User: The target is a calcium-binding protein from an unclassified Symploca, possibly just one domain of it: MSTITGTYFDNYLYGGAGDDYIQGLGGDDYLFGSAGNDTLVGSDPWVWDSGAGEYDTLSGGAGADTFILGDSYEAYYQGFGFATITDFNWLEGDQIQVFGSINDYTLYYDDYANTVDILYQGDLIGFVENTSNVIPSWDFIFV

The starting minibinder has 87 residues: AHRRINMEELFREFFLEEFEFLRDNGLLSEELADEWIERIRSGTADKEEVGRFLTSQLPRDILMRVKFDFLSRYKRARKRLAEEAAA

Modelled complex:
Amino acid sequence: MSTITGTYFDNYLYGGAGDDYIQGLGGDDYLFGSAGNDTLVGSDPWVWDSGAGEYDTLSGGAGADTFILGDSYEAYYQGFGFATITDFNWLEGDQIQVFGSINDYTLYYDDYANTVDILYQGDLIGFVENTSNVIPSWDFIFV
Amino acid sequence: AHRRINMEELFREFFLEEFEFLRDNGLLSEELADEWIERIRSGTADKEEVGRFLTSQLPRDILMRVKFDFLSRYKRARKRLAEEAAA
């Protein structure tokens, strides 16, 4: 497992073959897991108000990837900011890690545009594109 | 081919309109709105600072509407990128 760490500026971060942990920290980041079972954190998991004001783009690639939108302390991207997940694929075992419980979340599905908006207590924290096939009871990891 | 949105331009275009709307409808004081409009026009506005400011000043329902409106513009920009890549 490799760890790839960005800066406080806008970054393009690439995993590689193998299972990677990629963290963008601050700024508007583009994270690409590529092959392997990757964990993608667009924001800084070590600070409060993680993801606020940030617009990160997360692409898992092939494999069972985990997209981090929260930890055991908070939902990320509250206020302004959101994460865009470009290639969520439940058939590959992709999952989305979020704070809290299923009752905290509302998903807005647009089957014609093939997208899902993810809302934490009414706050848009995530935007999934290229699929509307996201089911929280199956695809979310609540922490 | 370019695979990303020009976020600085999108930010500038959207938030100039948004601060003008908030000022004109009494949702933000003229003094505060005009200050931020000037910073955005001059290129000295910090995107994250604007977000934190609006989060602190706006009622939650207005804030969520502004965030959804930004998402709508972002979605259109993403669609244009996808169409350009396919052409």

Where do they meet?

Model: Binder helix 4 lies across target F80, F82, L124 and F127, with acidic D117, D123 and E129 nearby. Helices 1 and 3 reach target Y55 and F80, and an early loop meets target Y12 and Y30. All structures and effects here come from a model's assessment of the predicted interface, not from measurement.

User: Taking the start as the current lead, what do the binder swaps K47->V, E48->R, L71->V and Y74->L do?

Model: K47 pairs with target D28 and touches Y55, E48 meets G53, L71 rests on F82, L124 and F127, and Y74 contacts F82, T84 and F127. The variant is expected to be a far weaker binder. It has no reliable placement, so the cause is unclear.

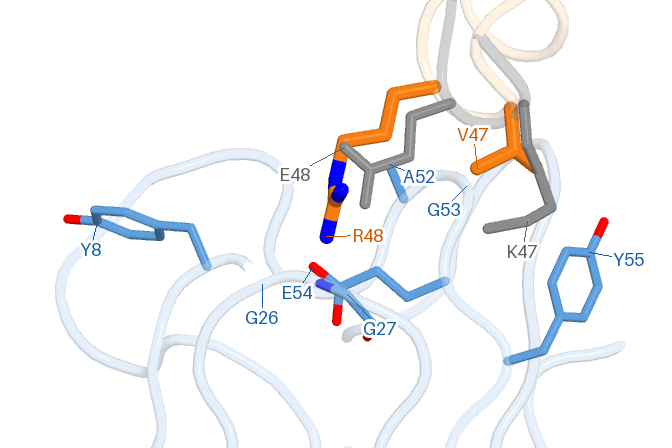
E48->R and K47->V overlaid on the earlier pose near target G53, E54 and Y55, with old side chains gray, new ones orange and target residues blue. These views use one predicted model apiece and draw its polar contacts as dashes; some don't hold up in repeat predictions, and the text doesn't count them.

User: What about G51->A and Y74->R?

Model: G51 grazes target F80, while Y74 lies against F82 and F127 and hydrogen-bonds to T84. Much weaker binding is expected, with no convincing pose. Arginine may suit that aromatic patch poorly, though the added methyl at 51 could also matter.

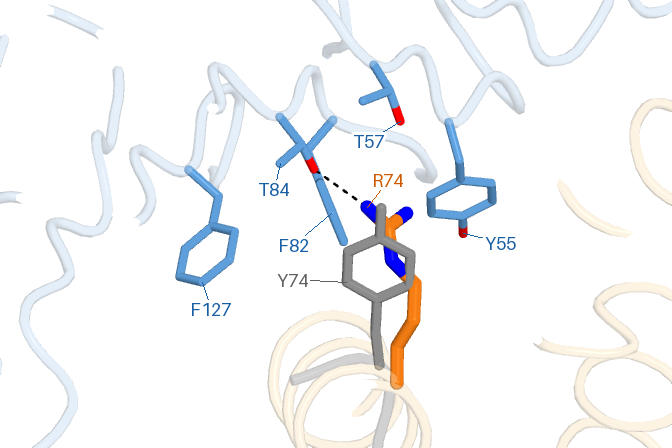
Y74->R beside target F82, T84 and F127.

User: And K47->H, E48->K and Y74->F?

Model: K47 forms a salt bridge with target D28, E48 sits near like-charged E54, and Y74's hydroxyl bonds to T84. This is expected to be a weaker binder. H47 hydrogen-bonds to D28 and K48 touches G27. F74 keeps F82 and F127 but loses T84, one possible cost.

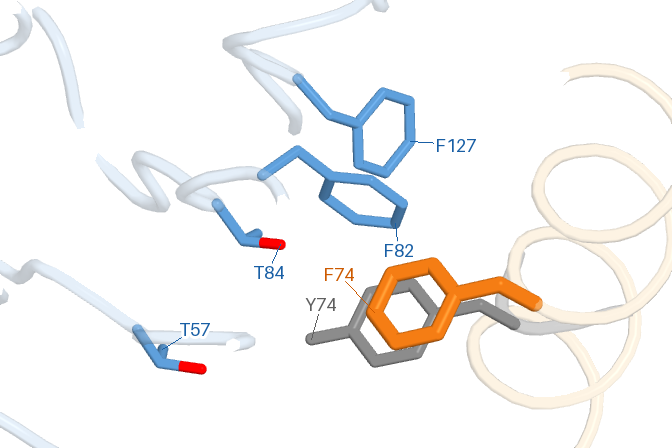
Y74->F with target F82, T84 and F127.

User: How do F15->M, M64->E and F70->L fare?

Model: F15 touches target F80, M64 covers G122 and D123, and F70 meets Y55 and F82. The prediction is a weaker binder. M15 keeps F80, L70 trades F82 for F80, and E64 only brushes G122, perhaps repelled by D123. Binder K67 also loses hydrogen bonds to the backbone of Y77 and G81.

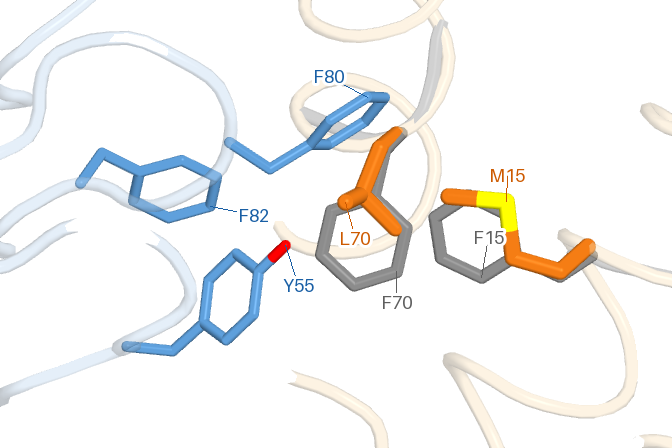
F70->L and F15->M among target Y55, F80 and F82.

User: Suppose the swaps are K47->F and L63->H.

Model: K47 pairs with target D28, and L63 leans on F80. Expect a far weaker binder, without a dependable pose. Phenylalanine cannot hydrogen-bond to D28, and histidine is more polar than leucine, so either could contribute.

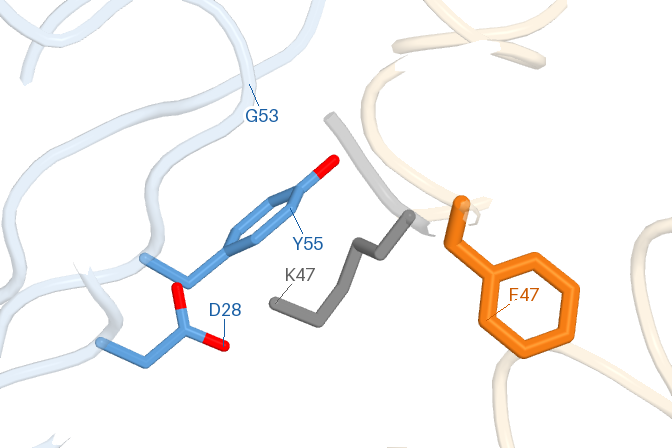
K47->F near target D28 and Y55.

User: What happens with K47->Y, T55->H and R78->Q?

Model: K47 and R78 form salt bridges with target D28 and E129, respectively, and binder T55 skims G79 and F80. Predicted binding is far weaker, and the placement is uncertain. Removing positive charge opposite acidic residues is a plausible reason.

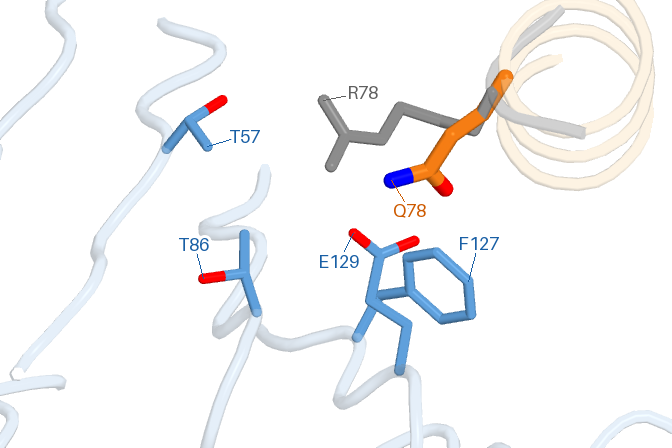
R78->Q overlaid on the earlier pose near target F127 and E129.

User: How about M7->L, L54->V, L63->R and Y74->H?

Model: M7 touches target Y55, both leucines contact F80, and Y74 spans F82, T84 and F127. This combination is expected to bind much more weakly. No trustworthy pose emerges, but disturbed packing around F80 may be involved.

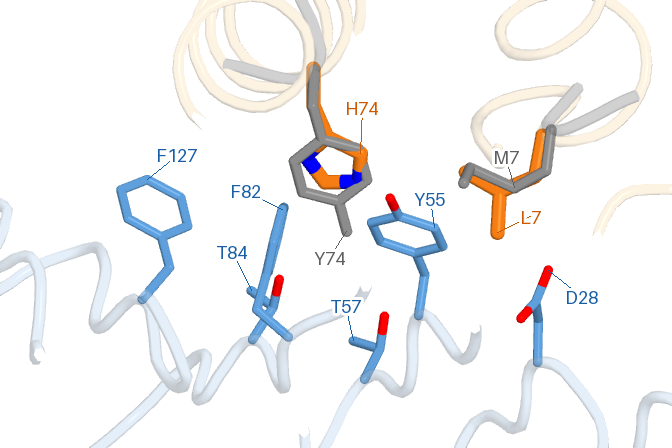
Y74->H and M7->L with target Y55, F82 and F127.

User: And F15->W, M64->S, F70->L and Y74->K?

Model: F15 meets target F80, M64 lies over G122 and D123, and both F70 and Y74 press on F82. A far weaker binder is expected, with no settled position. Stripping the rings that face F82 could explain it.

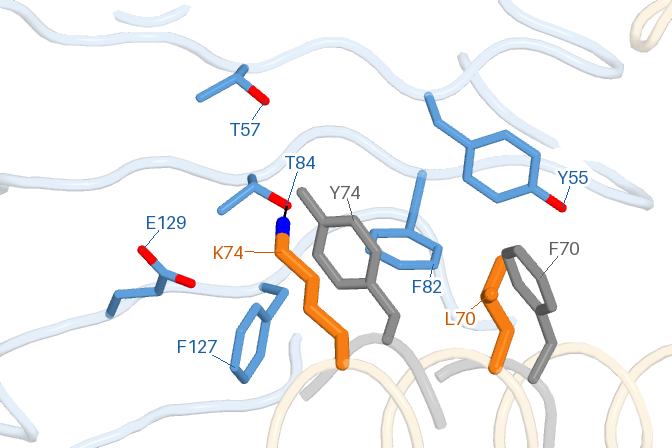
Y74->K and F70->L around target Y55, F82 and F127.

User: What follows from F15->I, G51->Y, K67->M and F68->M?

Model: F15 and G51 sit by target F80, and F68 touches L119. K67 pairs with D123 and hydrogen-bonds to the backbone of Y77, G79, G81 and L124. The design is expected to be a much weaker binder and docks unreliably. Methionine cannot replace lysine's polar bonds, making K67->M a suspect, though bulky Y51 is another.

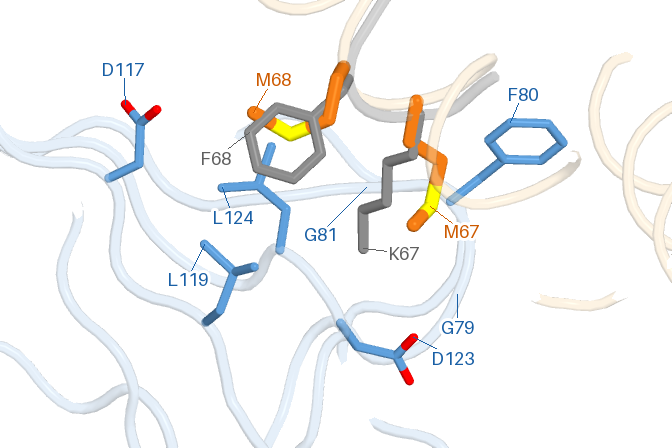
K67->M and F68->M near target G81, L119, D123 and L124.

User: What do R4->H, E8->K, F11->V and K47->H do?

Model: R4 hydrogen-bonds to target Y12 and touches Y30, E8 and F11 have no stable partners, and K47 pairs with D28. This is expected to be a stronger binder and becomes the current lead. H4 rests on Y12 and Y30, K8 forms a salt bridge with D10, V11 reaches Y55, and H47 hydrogen-bonds to D28. Reversing the charge at 8 plausibly suits this acidic surface, though no swap is isolated.

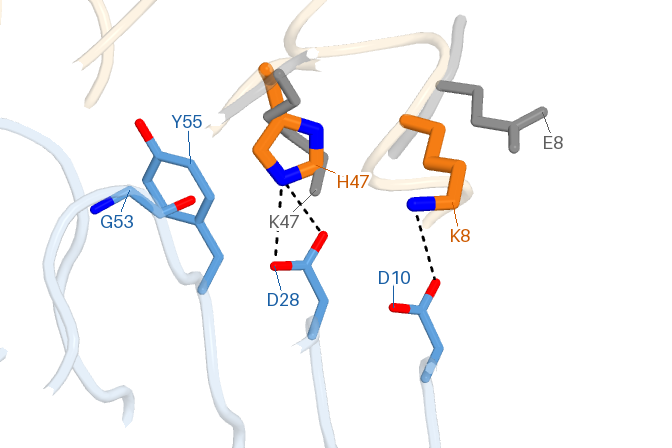
K47->H and E8->K with target D10, D28 and Y55.

User: From that lead, what about L54->Q and L63->R?

Model: Both leucines sit against target F80. Binding is expected to be far weaker. Q54 hardly reaches the ring and R63 has no lasting contact, suggesting that F80 needs nonpolar neighbors.

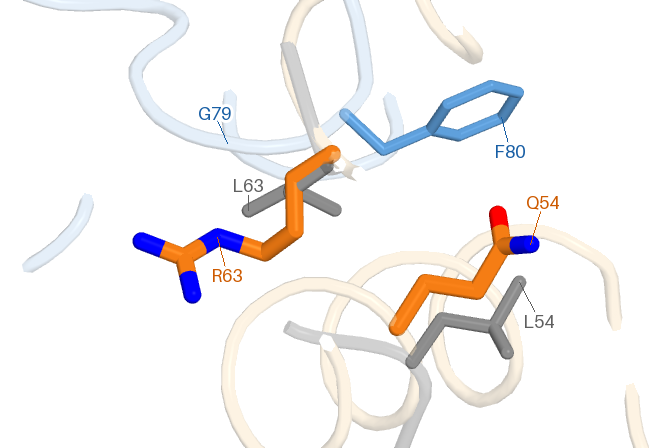
L63->R and L54->Q beside target G79 and F80.

User: And H4->V, V11->F, E48->R and M64->N?

Model: H4 touches target Y12 and Y30, V11 meets Y55, E48 bonds to G27's backbone, and M64 covers G122 and D123. The expected result is a much weaker binder. V4 and F11 keep their partners and R48 pairs with E54, but N64 just grazes G122. Binder K8 loses D10, and K67 loses its bond to Y77. Those losses may outweigh the new salt bridge.

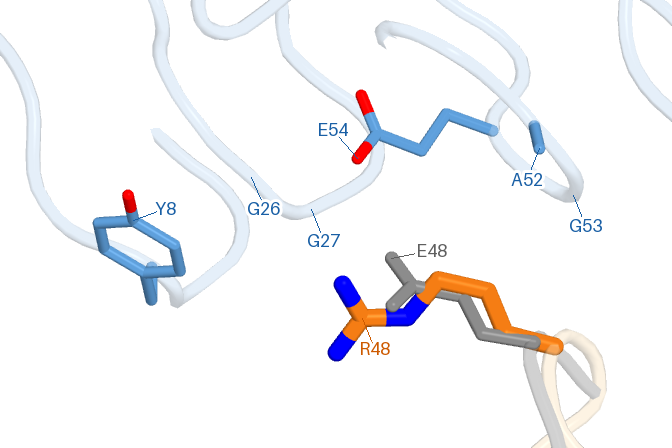
E48->R near target G27, G53 and E54.

User: How does a round with N25->E, A45->V and L71->A go?

Model: N25 and A45 make no regular target contact, while L71 touches F82, L124 and F127. The variant is expected to be a stronger binder, so it takes over as the current lead. E25 and V45 remain off the interface, and A71 keeps F82 and L124. Binder F70 gains F80, Y74 gains Y55 and K75 pairs with D110, although M7 and V11 leave Y55. The smaller alanine may let helix 4 settle differently.

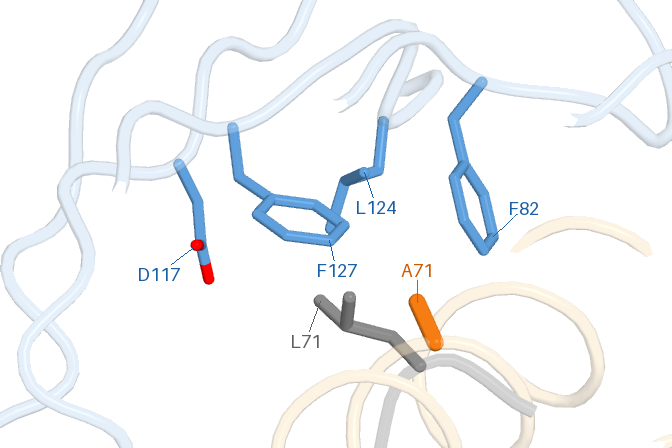
L71->A facing target F82, L124 and F127.

User: What about K67->R, F70->L, Y74->N and R78->K?

Model: K67 bonds to the target backbone around G79 and to D123, F70 and Y74 share Y55 and F82, and R78 pairs with E129. A far weaker binder is predicted, with no credible pose. The charges survive, so lost rings or arginine's different shape at 67 may be responsible.

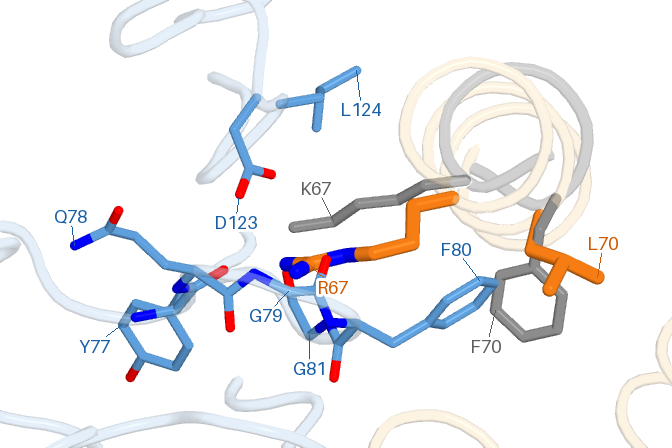
K67->R and F70->L overlaid on the earlier pose near target G79, F80 and D123.

User: And T55->Y, Y74->M and R76->E?

Model: Binder T55 touches target G79 and bonds to F80's backbone, Y74 meets Y55, F82 and F127, and R76 lies on Y112. This is expected to bind far more weakly, and its position is unresolved. Crowding at 55, the missing ring or the added negative charge could each hurt.

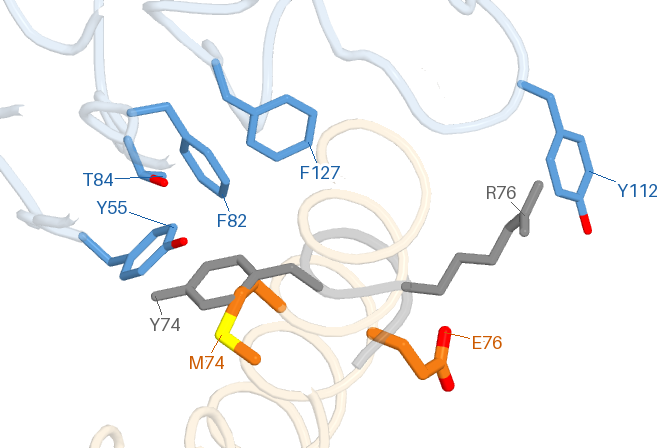
Y74->M and R76->E with target F82, Y112 and F127.

User: What do H2->G and I62->V change?

Model: Neither residue consistently touches the target. The variant is expected to be about as strong a binder, and the current lead stays. The replacements also lack partners, which probably explains the indifference, although binder K79 loses target A113.

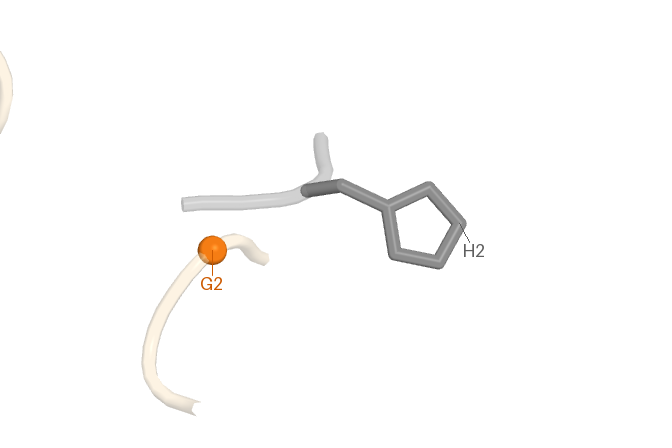
H2->G, with no target residue close enough to draw.

User: How about V66->A and F68->M?

Model: V66 touches target F80, and F68 touches L124. The pair is expected to give a stronger binder and is carried forward. A66 and M68 keep those partners, binder M7 and V11 regain Y55, and K67 packs against L124, while F70 loses F80 and A71 loses L124. Less bulk may ease the fit, but the contacts don't clearly explain the gain.

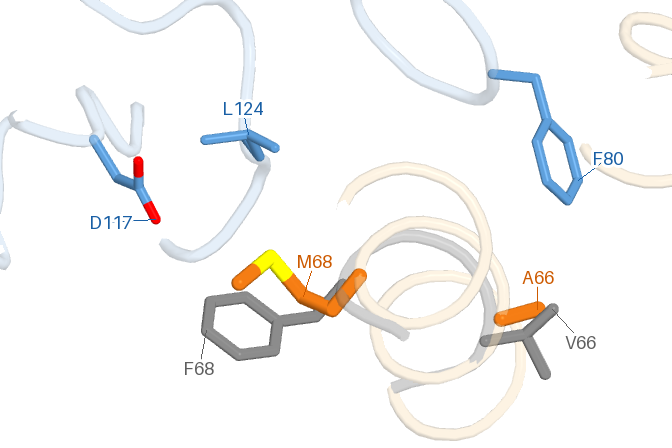
F68->M and V66->A near target F80 and L124.

User: Which design comes out best?

Model: That last one, which has a confidently predicted interface and is expected to be a far stronger binder than the start: AHRHINMKELVREFFLEEFEFLRDEGLLSEELADEWIERIRSGTVDHEEVGRFLTSQLPRDILMRAKMDFASRYKRARKRLAEEAAA

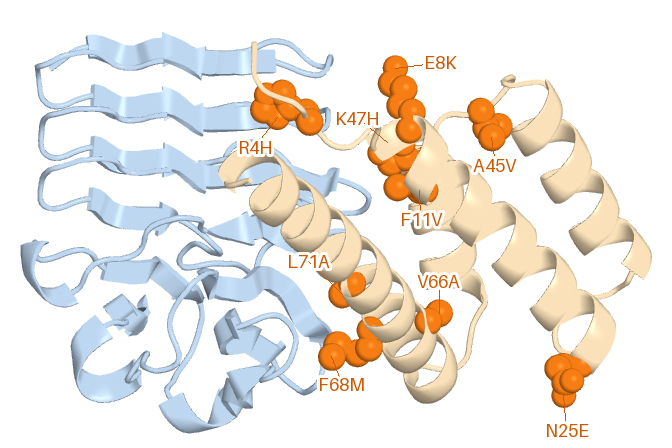
The final complex, with the target pale blue, the binder pale orange and side chains that differ from the start as orange spheres.

User: So what does this target want?

Model: The predictions favor nonpolar side chains around target F80, especially binder L54 and L63, supported by F15. They favor aromatic F70 and Y74 against F82, with small alanines at 66 and 71 and methionine at 64 and 68. Binder K67 ties into the target backbone and D123, while K75 and R78 meet acidic D110, D117 and E129. At 47, histidine or lysine can bond to target D28.

They argue against polar replacements at 54, 63 and 64, hydrophobic ones at 47, and giving up K67, F70 or Y74. Every round changes several residues together, so these preferences are inferences from combinations.